# Antibody Fv variants against a DUF3277 family protein

Target, a DUF3277 family protein (residues unprefixed): MARGSVHVYSFKNVICAIGSHMPSGFAADNCITITEQGDGITDEAGADGEVVVSNSDDPRYEVKMNFKYGSKTNAVLRKYYNLQKQSTGGYFFPLMIRDLGDNPQFTASKAWVSKPAPIVYGAKGGDQEWTIRCVGEFAPE

Starting Fv (heavy chain H:, light chain L:, each numbered sequentially): VH: QITLKESGPTLVKPTQTLTLTCTFSGFSQDDDDVQDSWIRQPPGKALEWLALINHTGNTMNNPSLKSRLTVTKDTSKNQVVLTMTNMDPVDTATYYCARDDYSIGFEYWGQGTLVTVSS VL: DIQMTQSPSSLSTSVGDRVTITCRASQGIRDDLAWYQQKPGKAPKLLIYEASTLHSGVASRFSGSGSGTDFTFTISSLQPEDVATYFCQQDFTLPLTFGQGTKLEIK

This is the structural model for those sequences.
């Protein structure tokens, strides 16, 4: 089960805004990963040796980010997740990710936390993984 | 307590480049998720956000001034530096540095420095 | 960019009076709004964040309410030391933007 195209950003070359917050407490050696939720273009062998090609139109993306345990960004995302759970109309935040290198800018006007980092009592120094889903787009630039 | 202080010239001529320094003191060294902004206020007018810089040196400039602004950070001196090119009399304002400590807004401000642009 | 519009632009009232200032955003900003007090020649002071949360050390006579696009700032009983300009700021998205301010004076 393949995912659509995957865009990987090194945090050292990335400008990221979660609302008005620009995170800086990324886990060491991790990246921001942006994955299309569709499979893109796939092929499969058919029963008679045919190749089946399909194209996904899913406009949604999955964004994964990892932060150090003590990063204040964990509190920002936890607040958003908790407000999402209390809201009947959805609670969305804007998201922007720009690579200072050759990768295109990614923007989403509506993003939400789909999988929060686990709450671990007594743990120290563990990286915190946040999964964000959004309706977004890459700019031509 | 955290304190911020702006320093730099108070008078510049049109077309010159302004360089302002914000010096921070009273910070914990393990507080690495703050973001600092430059904000200006022309006499009798609204505050205008100019740019921010986070702990690792990533920046975002107000698009209306993007090409004129450079913000850099010197962590060894606890300083943030604003450089603004091609100054014009309309840029006469009090310039502030301010710190946003996640989701609280601008909790800490410098005293501000008035920069006058005139020939 | 999100435009922040305050009303009124100035207000003159008496010690002990209730003061109300409004702020309107050009688009929804949830509760990501702060209120500041600025006295002449001084830097702004944060009073309220997240539309209604009183910042530490701020007197309880100050309060804020609202969400979405319409926000209200209230001083329940005006004191002489409250003479200042008050303004709102959205913290929803970059660039950050401020209201024009409301100058508060005592008669």

All structures and effects on binding here are computed, and none has been tested by experiment.

1. The mutant scored has tryptophan in place of H:Leu52. Predicted verdict: a large loss. In the starting design, which is the reference, this CDR-H2 leucine rests against target Met22. The mutant yields no reliable bound structure, so its contacts are unknown, but the indole is plausibly too bulky for the space. Leucine stays.

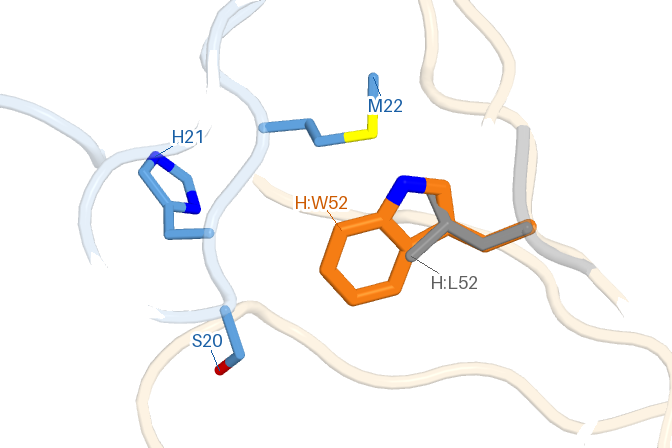
Tryptophan in place of H:Leu52, overlaid on the reference pose near Ser20, His21 and Met22, with the old side chain gray, the new one orange and target residues blue. These views use one predicted model apiece and draw its polar contacts as dashes; the text goes by what most predictions agree on, which may be fewer bonds.

2. Tyrosine in place of L:Arg30 versus the reference: stronger predicted binding. The CDR-L1 arginine lies against target Tyr91 and hydrogen-bonds to it and to the backbone of target Phe92. Tyrosine keeps the packing and the backbone bond, while L:Asp32 takes over the hydrogen bond to Tyr91. A ring may suit this aromatic loop better than a flexible, charged side chain. This mutant becomes the reference.

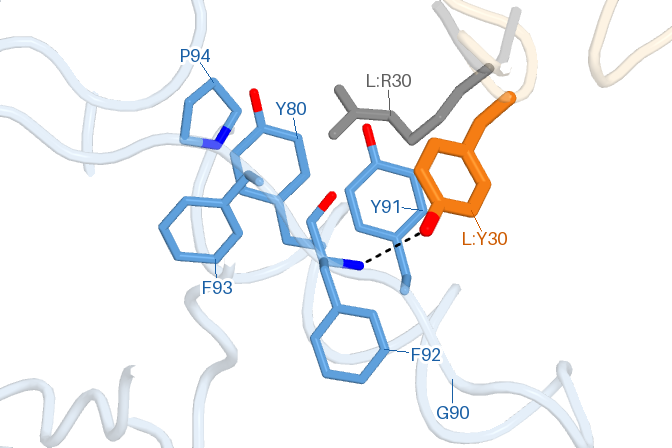
Tyrosine in place of L:Arg30, with target Tyr91, Phe92, Phe93 and Pro94.

3. Due to isoleucine in place of H:Val34 and threonine in place of H:Asn58, the modelled interaction is undermined. The valine only grazes Lys72, and isoleucine makes no lasting contact. In CDR-H2, threonine keeps the asparagine's contact with Ile15 and adds Met22, but drops the hydrogen bond to the Val14 backbone, perhaps for lack of reach. H:Asp33 also loses its bonds to the backbone of Ser24 and Gly25, and H:Gln35 its bond to that of Ser20. Either replacement could be responsible, and neither is kept.

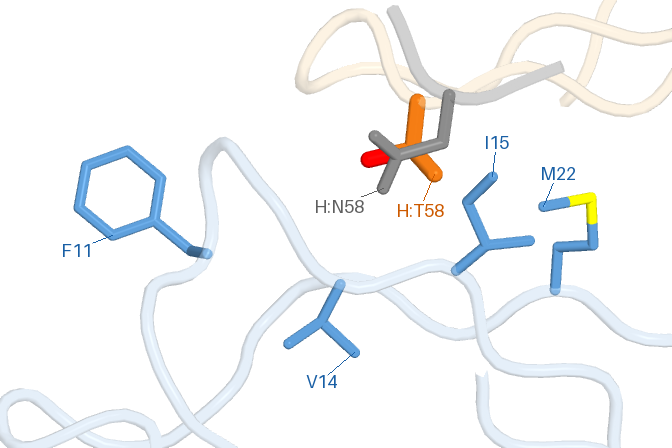
Threonine in place of H:Asn58, with target Phe11, Val14, Ile15 and Met22.

4. Glycine in place of both H:Asp33 and H:Asp100 is likely an improvement, by prediction. H:Asp33 in CDR-H1 hydrogen-bonds to Ser24, Ser71 and the backbone of Ser24, Gly25 and Lys72, whereas glycine only brushes His21 and Lys72. Its neighbor H:Asp32 steps in, bonding to the Gly25 backbone and to Ser71, against which it also packs. Position H:100 in CDR-H3 has no steady contact before or after. The gain may come from freer loops or less crowding of negative charge, though this mutant cannot separate the replacements. Both enter the reference.

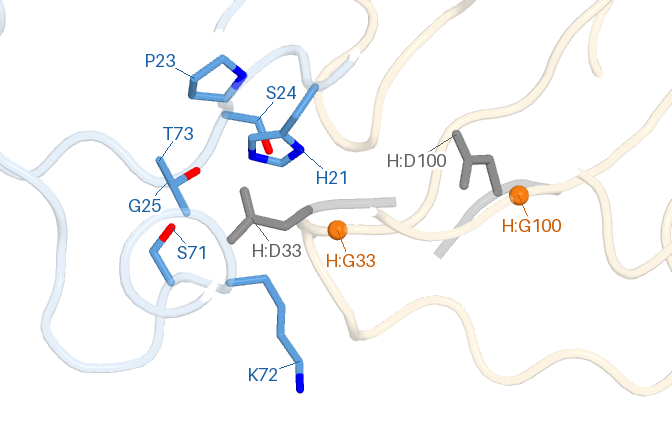
Glycine in place of H:Asp33 and H:Asp100, with target His21, Ser24, Gly25, Ser71 and Lys72.

5. The binder is changed by glutamate in place of L:Asp32 and tyrosine in place of L:Phe92. What follows for predicted binding is severe impairment. In the reference, the aspartate hydrogen-bonds to target Tyr91, and the CDR-L3 phenylalanine sits against target Phe93 and Pro94. The mutant cannot be placed on the target with confidence, so contacts do not show which replacement is at fault. The reference stands.

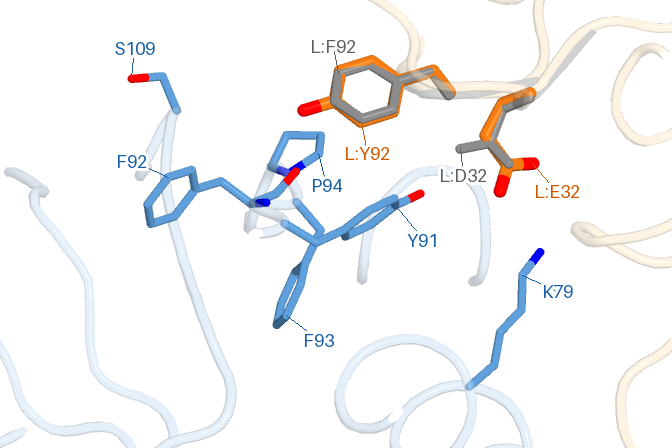
Tyrosine in place of L:Phe92 and glutamate in place of L:Asp32, overlaid on the reference pose near target Tyr91, Phe93 and Pro94.

6. With only glutamate in place of L:Asp32, predicted affinity stands about level with that of the reference. The longer carboxylate side chain still bonds to Tyr91. Elsewhere, H:Tyr102 gains contact with Tyr80 and the H:Asp32 backbone bonds to Ser24, while H:Met60 leaves Met96. Either acid seems to serve, which points to the tyrosine as the problem in mutant 5. Aspartate is retained.

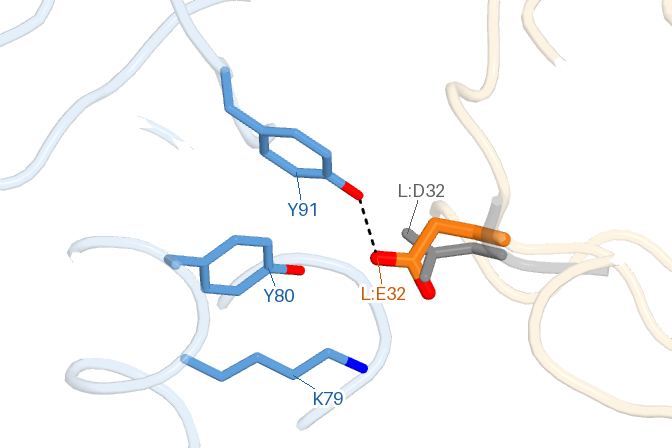
Glutamate in place of L:Asp32, with target Lys79, Tyr80 and Tyr91.

7. The mutant scored has aspartate in place of H:Gly33. Predicted verdict: a loss. Where glycine hardly meets the target, the restored aspartate packs against His21 and Lys72 and hydrogen-bonds to Ser24, Gly25, Ser71, Lys72 and Thr73. However, H:Asp32 gives up Gly25 and Ser71. The adjacent aspartates appear to compete for one polar site, and the added bonds may not repay the cost of burying charge. This reversal supports a benefit from H:Gly33 itself, which stays.

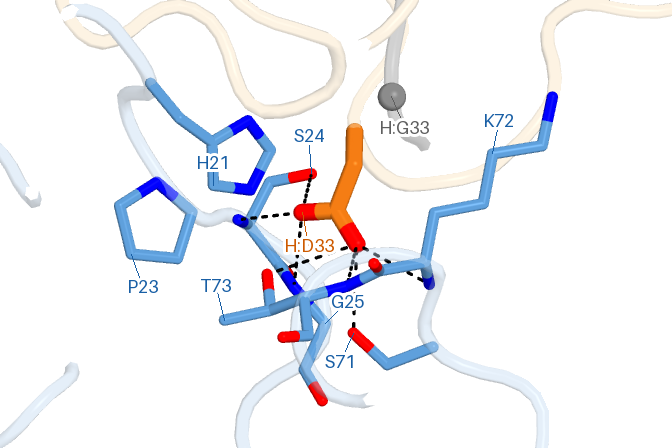
Aspartate in place of H:Gly33, with target Ser24, Gly25, Ser71, Lys72 and Thr73.

8. Glutamate in place of H:Thr56 and arginine in place of L:Asp91 versus the reference: roughly equivalent predicted binding. Glutamate keeps the CDR-H2 threonine's contact with Ser24 and bonds to the Gly25 backbone, which H:Asp32 releases. In CDR-L3, arginine loses the aspartate's side-chain bond to Ser20 but preserves the bond made by its own backbone, which may explain why charge reversal is tolerated. Opposing effects could also cancel. Neither replacement is carried forward.

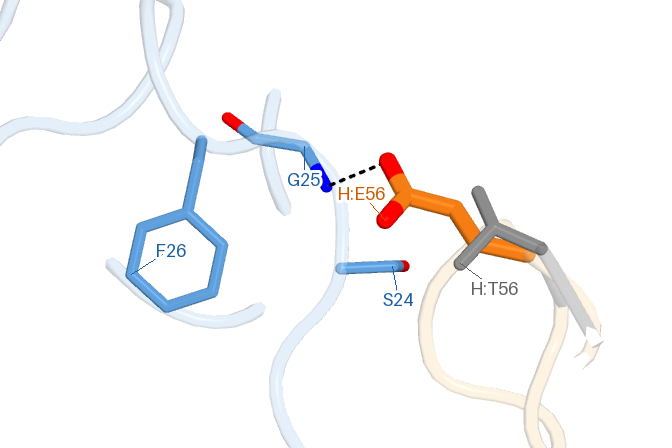
Glutamate in place of H:Thr56, with target Ser24, Gly25 and Phe26.

9. Due to tyrosine in place of L:Phe92, now alone, the modelled interaction is badly undermined. Phenylalanine packs against target Phe93 and Pro94, while tyrosine gives no dependable pose. The only difference is a hydroxyl, which may find neither room nor a polar partner on this hydrophobic patch. This replacement is enough to account for mutant 5, and phenylalanine stays.

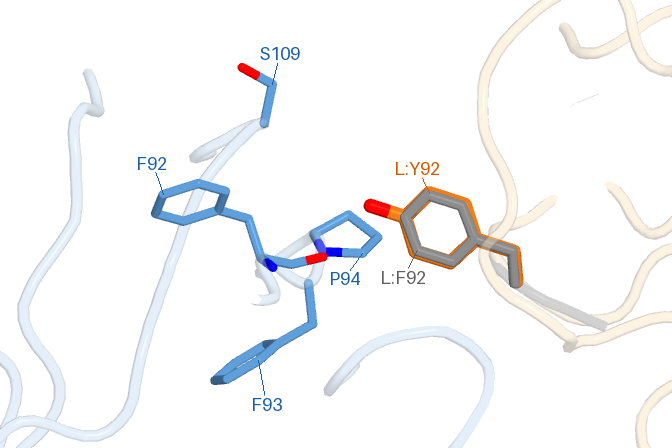
Tyrosine in place of L:Phe92, overlaid on the reference pose near target Phe92, Phe93, Pro94 and Ser109.

10. Threonine in place of H:Asp31 with alanine in place of H:Gln35 is likely a major setback, as computed. The aspartate lies against Lys72, and the glutamine touches His21 while hydrogen-bonding to the backbone of Ser20 and Met22. Neither new CDR-H1 residue holds a contact. H:Asp32 loses its Gly25 bond and Ser71 packing, and H:Asn54 its bond to the Met22 backbone. New bonds from H:Asp32 to Ser24 and between the L:Phe92 and Ser20 backbones apparently fail to compensate. The cost cannot be divided between the replacements, and both are dropped.

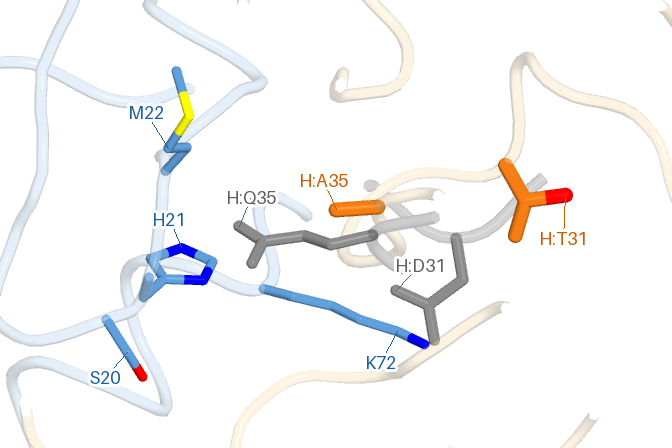
Alanine in place of H:Gln35 and threonine in place of H:Asp31, with target Ser20, His21, Met22 and Lys72.

11. The binder is changed by leucine in place of H:Asn54 and serine in place of H:Met60. The expected consequence for binding is heavy impairment. Both original CDR-H2 residues touch Met22. The asparagine also bonds to the backbone of Met22 and Pro23, and the methionine reaches Met96. No convincing complex emerges for the mutant. Leucine has no hydrogen-bonding side chain and serine offers little nonpolar surface, so either could matter. The reference is unchanged.

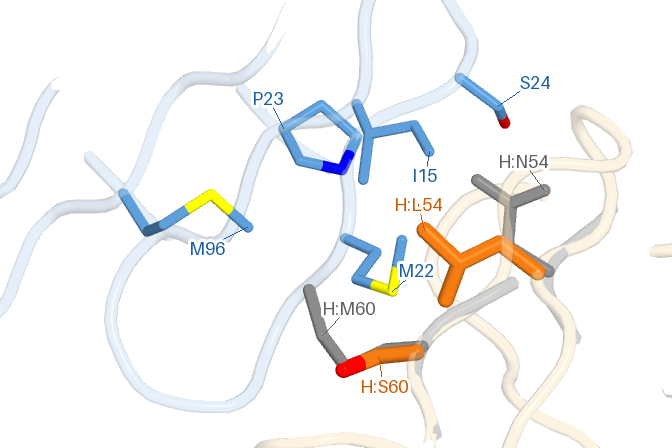
Leucine in place of H:Asn54 and serine in place of H:Met60, overlaid on the reference pose near target Met22, Pro23 and Met96.

12. With tyrosine in place of H:Asn54, predicted affinity stands far below that of the reference. The ring still contacts Met22, but the bonds to the Met22 and Pro23 backbone disappear, and H:Asp32 loses Gly25 and Ser71. New packing of H:Tyr102 against His21 and L:Tyr30 against Leu83 does not rescue it. Exposed backbone here seems to call for a compact amide, a reading that also fits mutant 11. Asparagine stays.

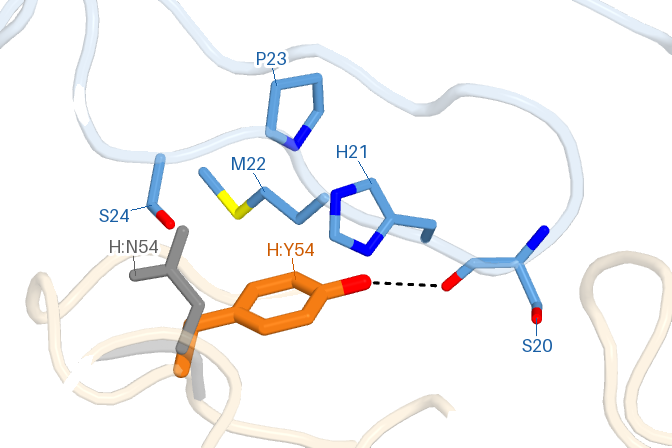
Tyrosine in place of H:Asn54, with target Ser20 through Ser24.

13. The mutant scored has alanine in place of H:Gln35 and glutamate in place of H:Thr56. Predicted verdict: a loss. Alanine again forfeits the glutamine's contacts with Ser20, His21 and Met22. Glutamate keeps Ser24 and adds a bond to the Gly25 backbone, while H:Asp32 lets go of Gly25 and Ser71. Given mutants 8 and 10, alanine is the likelier cause, though it is not tested alone. Neither replacement is kept.

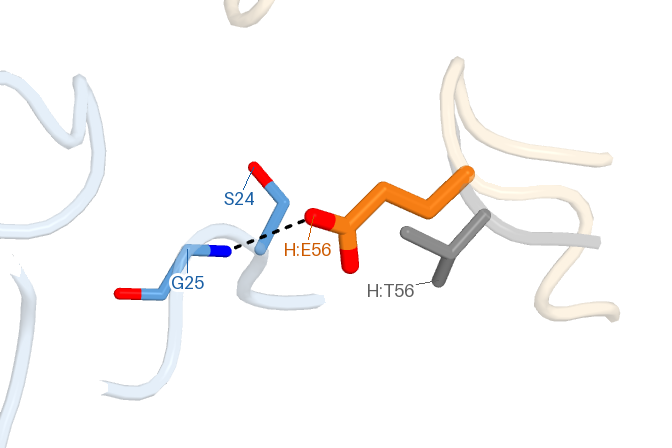
Glutamate in place of H:Thr56, with target Ser24 and Gly25.

14. Alanine in place of both H:Gly33 and L:Phe92 versus the reference: much weaker predicted binding. H:Ala33 presses against Lys72, which glycine only skims, and H:Asp32 loses Gly25 and Ser71, as it does with aspartate next door. L:Ala92 gains a backbone-to-backbone bond with Ser20 but no longer covers Phe93 and Pro94. Both a shifted CDR-H1 and the missing ring may contribute. The reference stands.

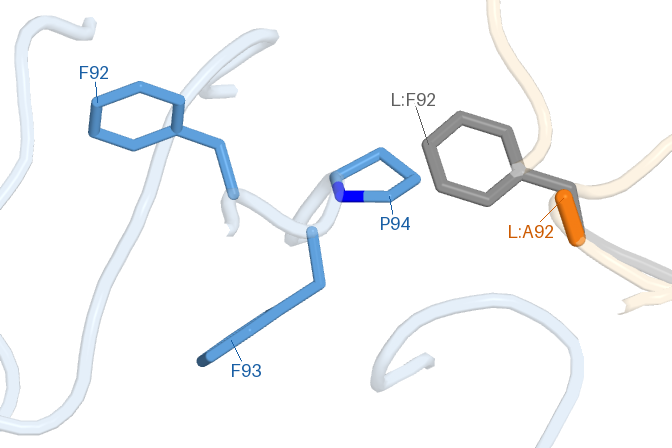
Alanine in place of L:Phe92, with target Phe92, Phe93 and Pro94.

The best design overall is mutant 4, with tyrosine in place of L:Arg30 and glycine in place of H:Asp33 and H:Asp100. Its predicted binding ranks far above that of the starting design, and its interface is modelled with confidence.

Final Fv: VH: QITLKESGPTLVKPTQTLTLTCTFSGFSQDDDGVQDSWIRQPPGKALEWLALINHTGNTMNNPSLKSRLTVTKDTSKNQVVLTMTNMDPVDTATYYCARGDYSIGFEYWGQGTLVTVSS VL: DIQMTQSPSSLSTSVGDRVTITCRASQGIYDDLAWYQQKPGKAPKLLIYEASTLHSGVASRFSGSGSGTDFTFTISSLQPEDVATYFCQQDFTLPLTFGQGTKLEIK

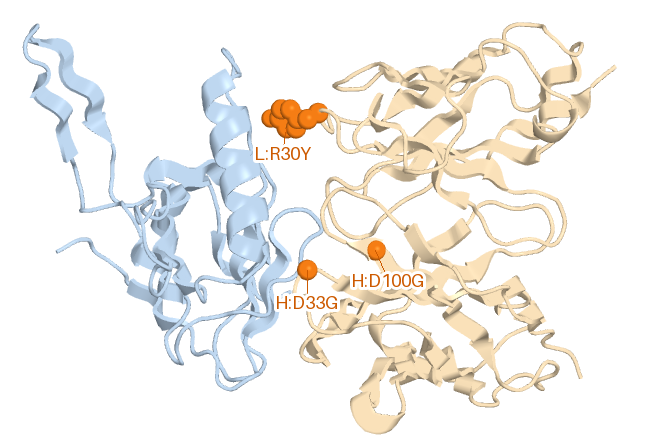
The whole final complex, with the target pale blue, the binder pale orange and side chains that differ from the start as orange spheres.

Along the target loop from Ser20 to Gly25, the predictions favor polar side chains that reach its backbone: amides at H:Gln35 and H:Asn54, and a carboxylate at H:Asp32, which also engages Ser71. Glycine at H:33 appears to leave that aspartate room to do so. Around Met22, the favored design places the nonpolar H:Leu52 and H:Met60. On the loop from Tyr91 to Pro94, the predictions favor aromatic rings, tyrosine at L:30 and phenylalanine at L:92, with either acid at L:32.

Positions H:56 and L:91 look more permissive, though the evidence comes from paired replacements. The predictions disfavor bulky rings at H:52 and H:54, tyrosine at L:92, aspartate at H:33 and, less certainly, trimming H:Gln35 or L:Phe92 to alanine. They also caution against adding hydrogen bonds at one position when a well-placed neighbor loses its own.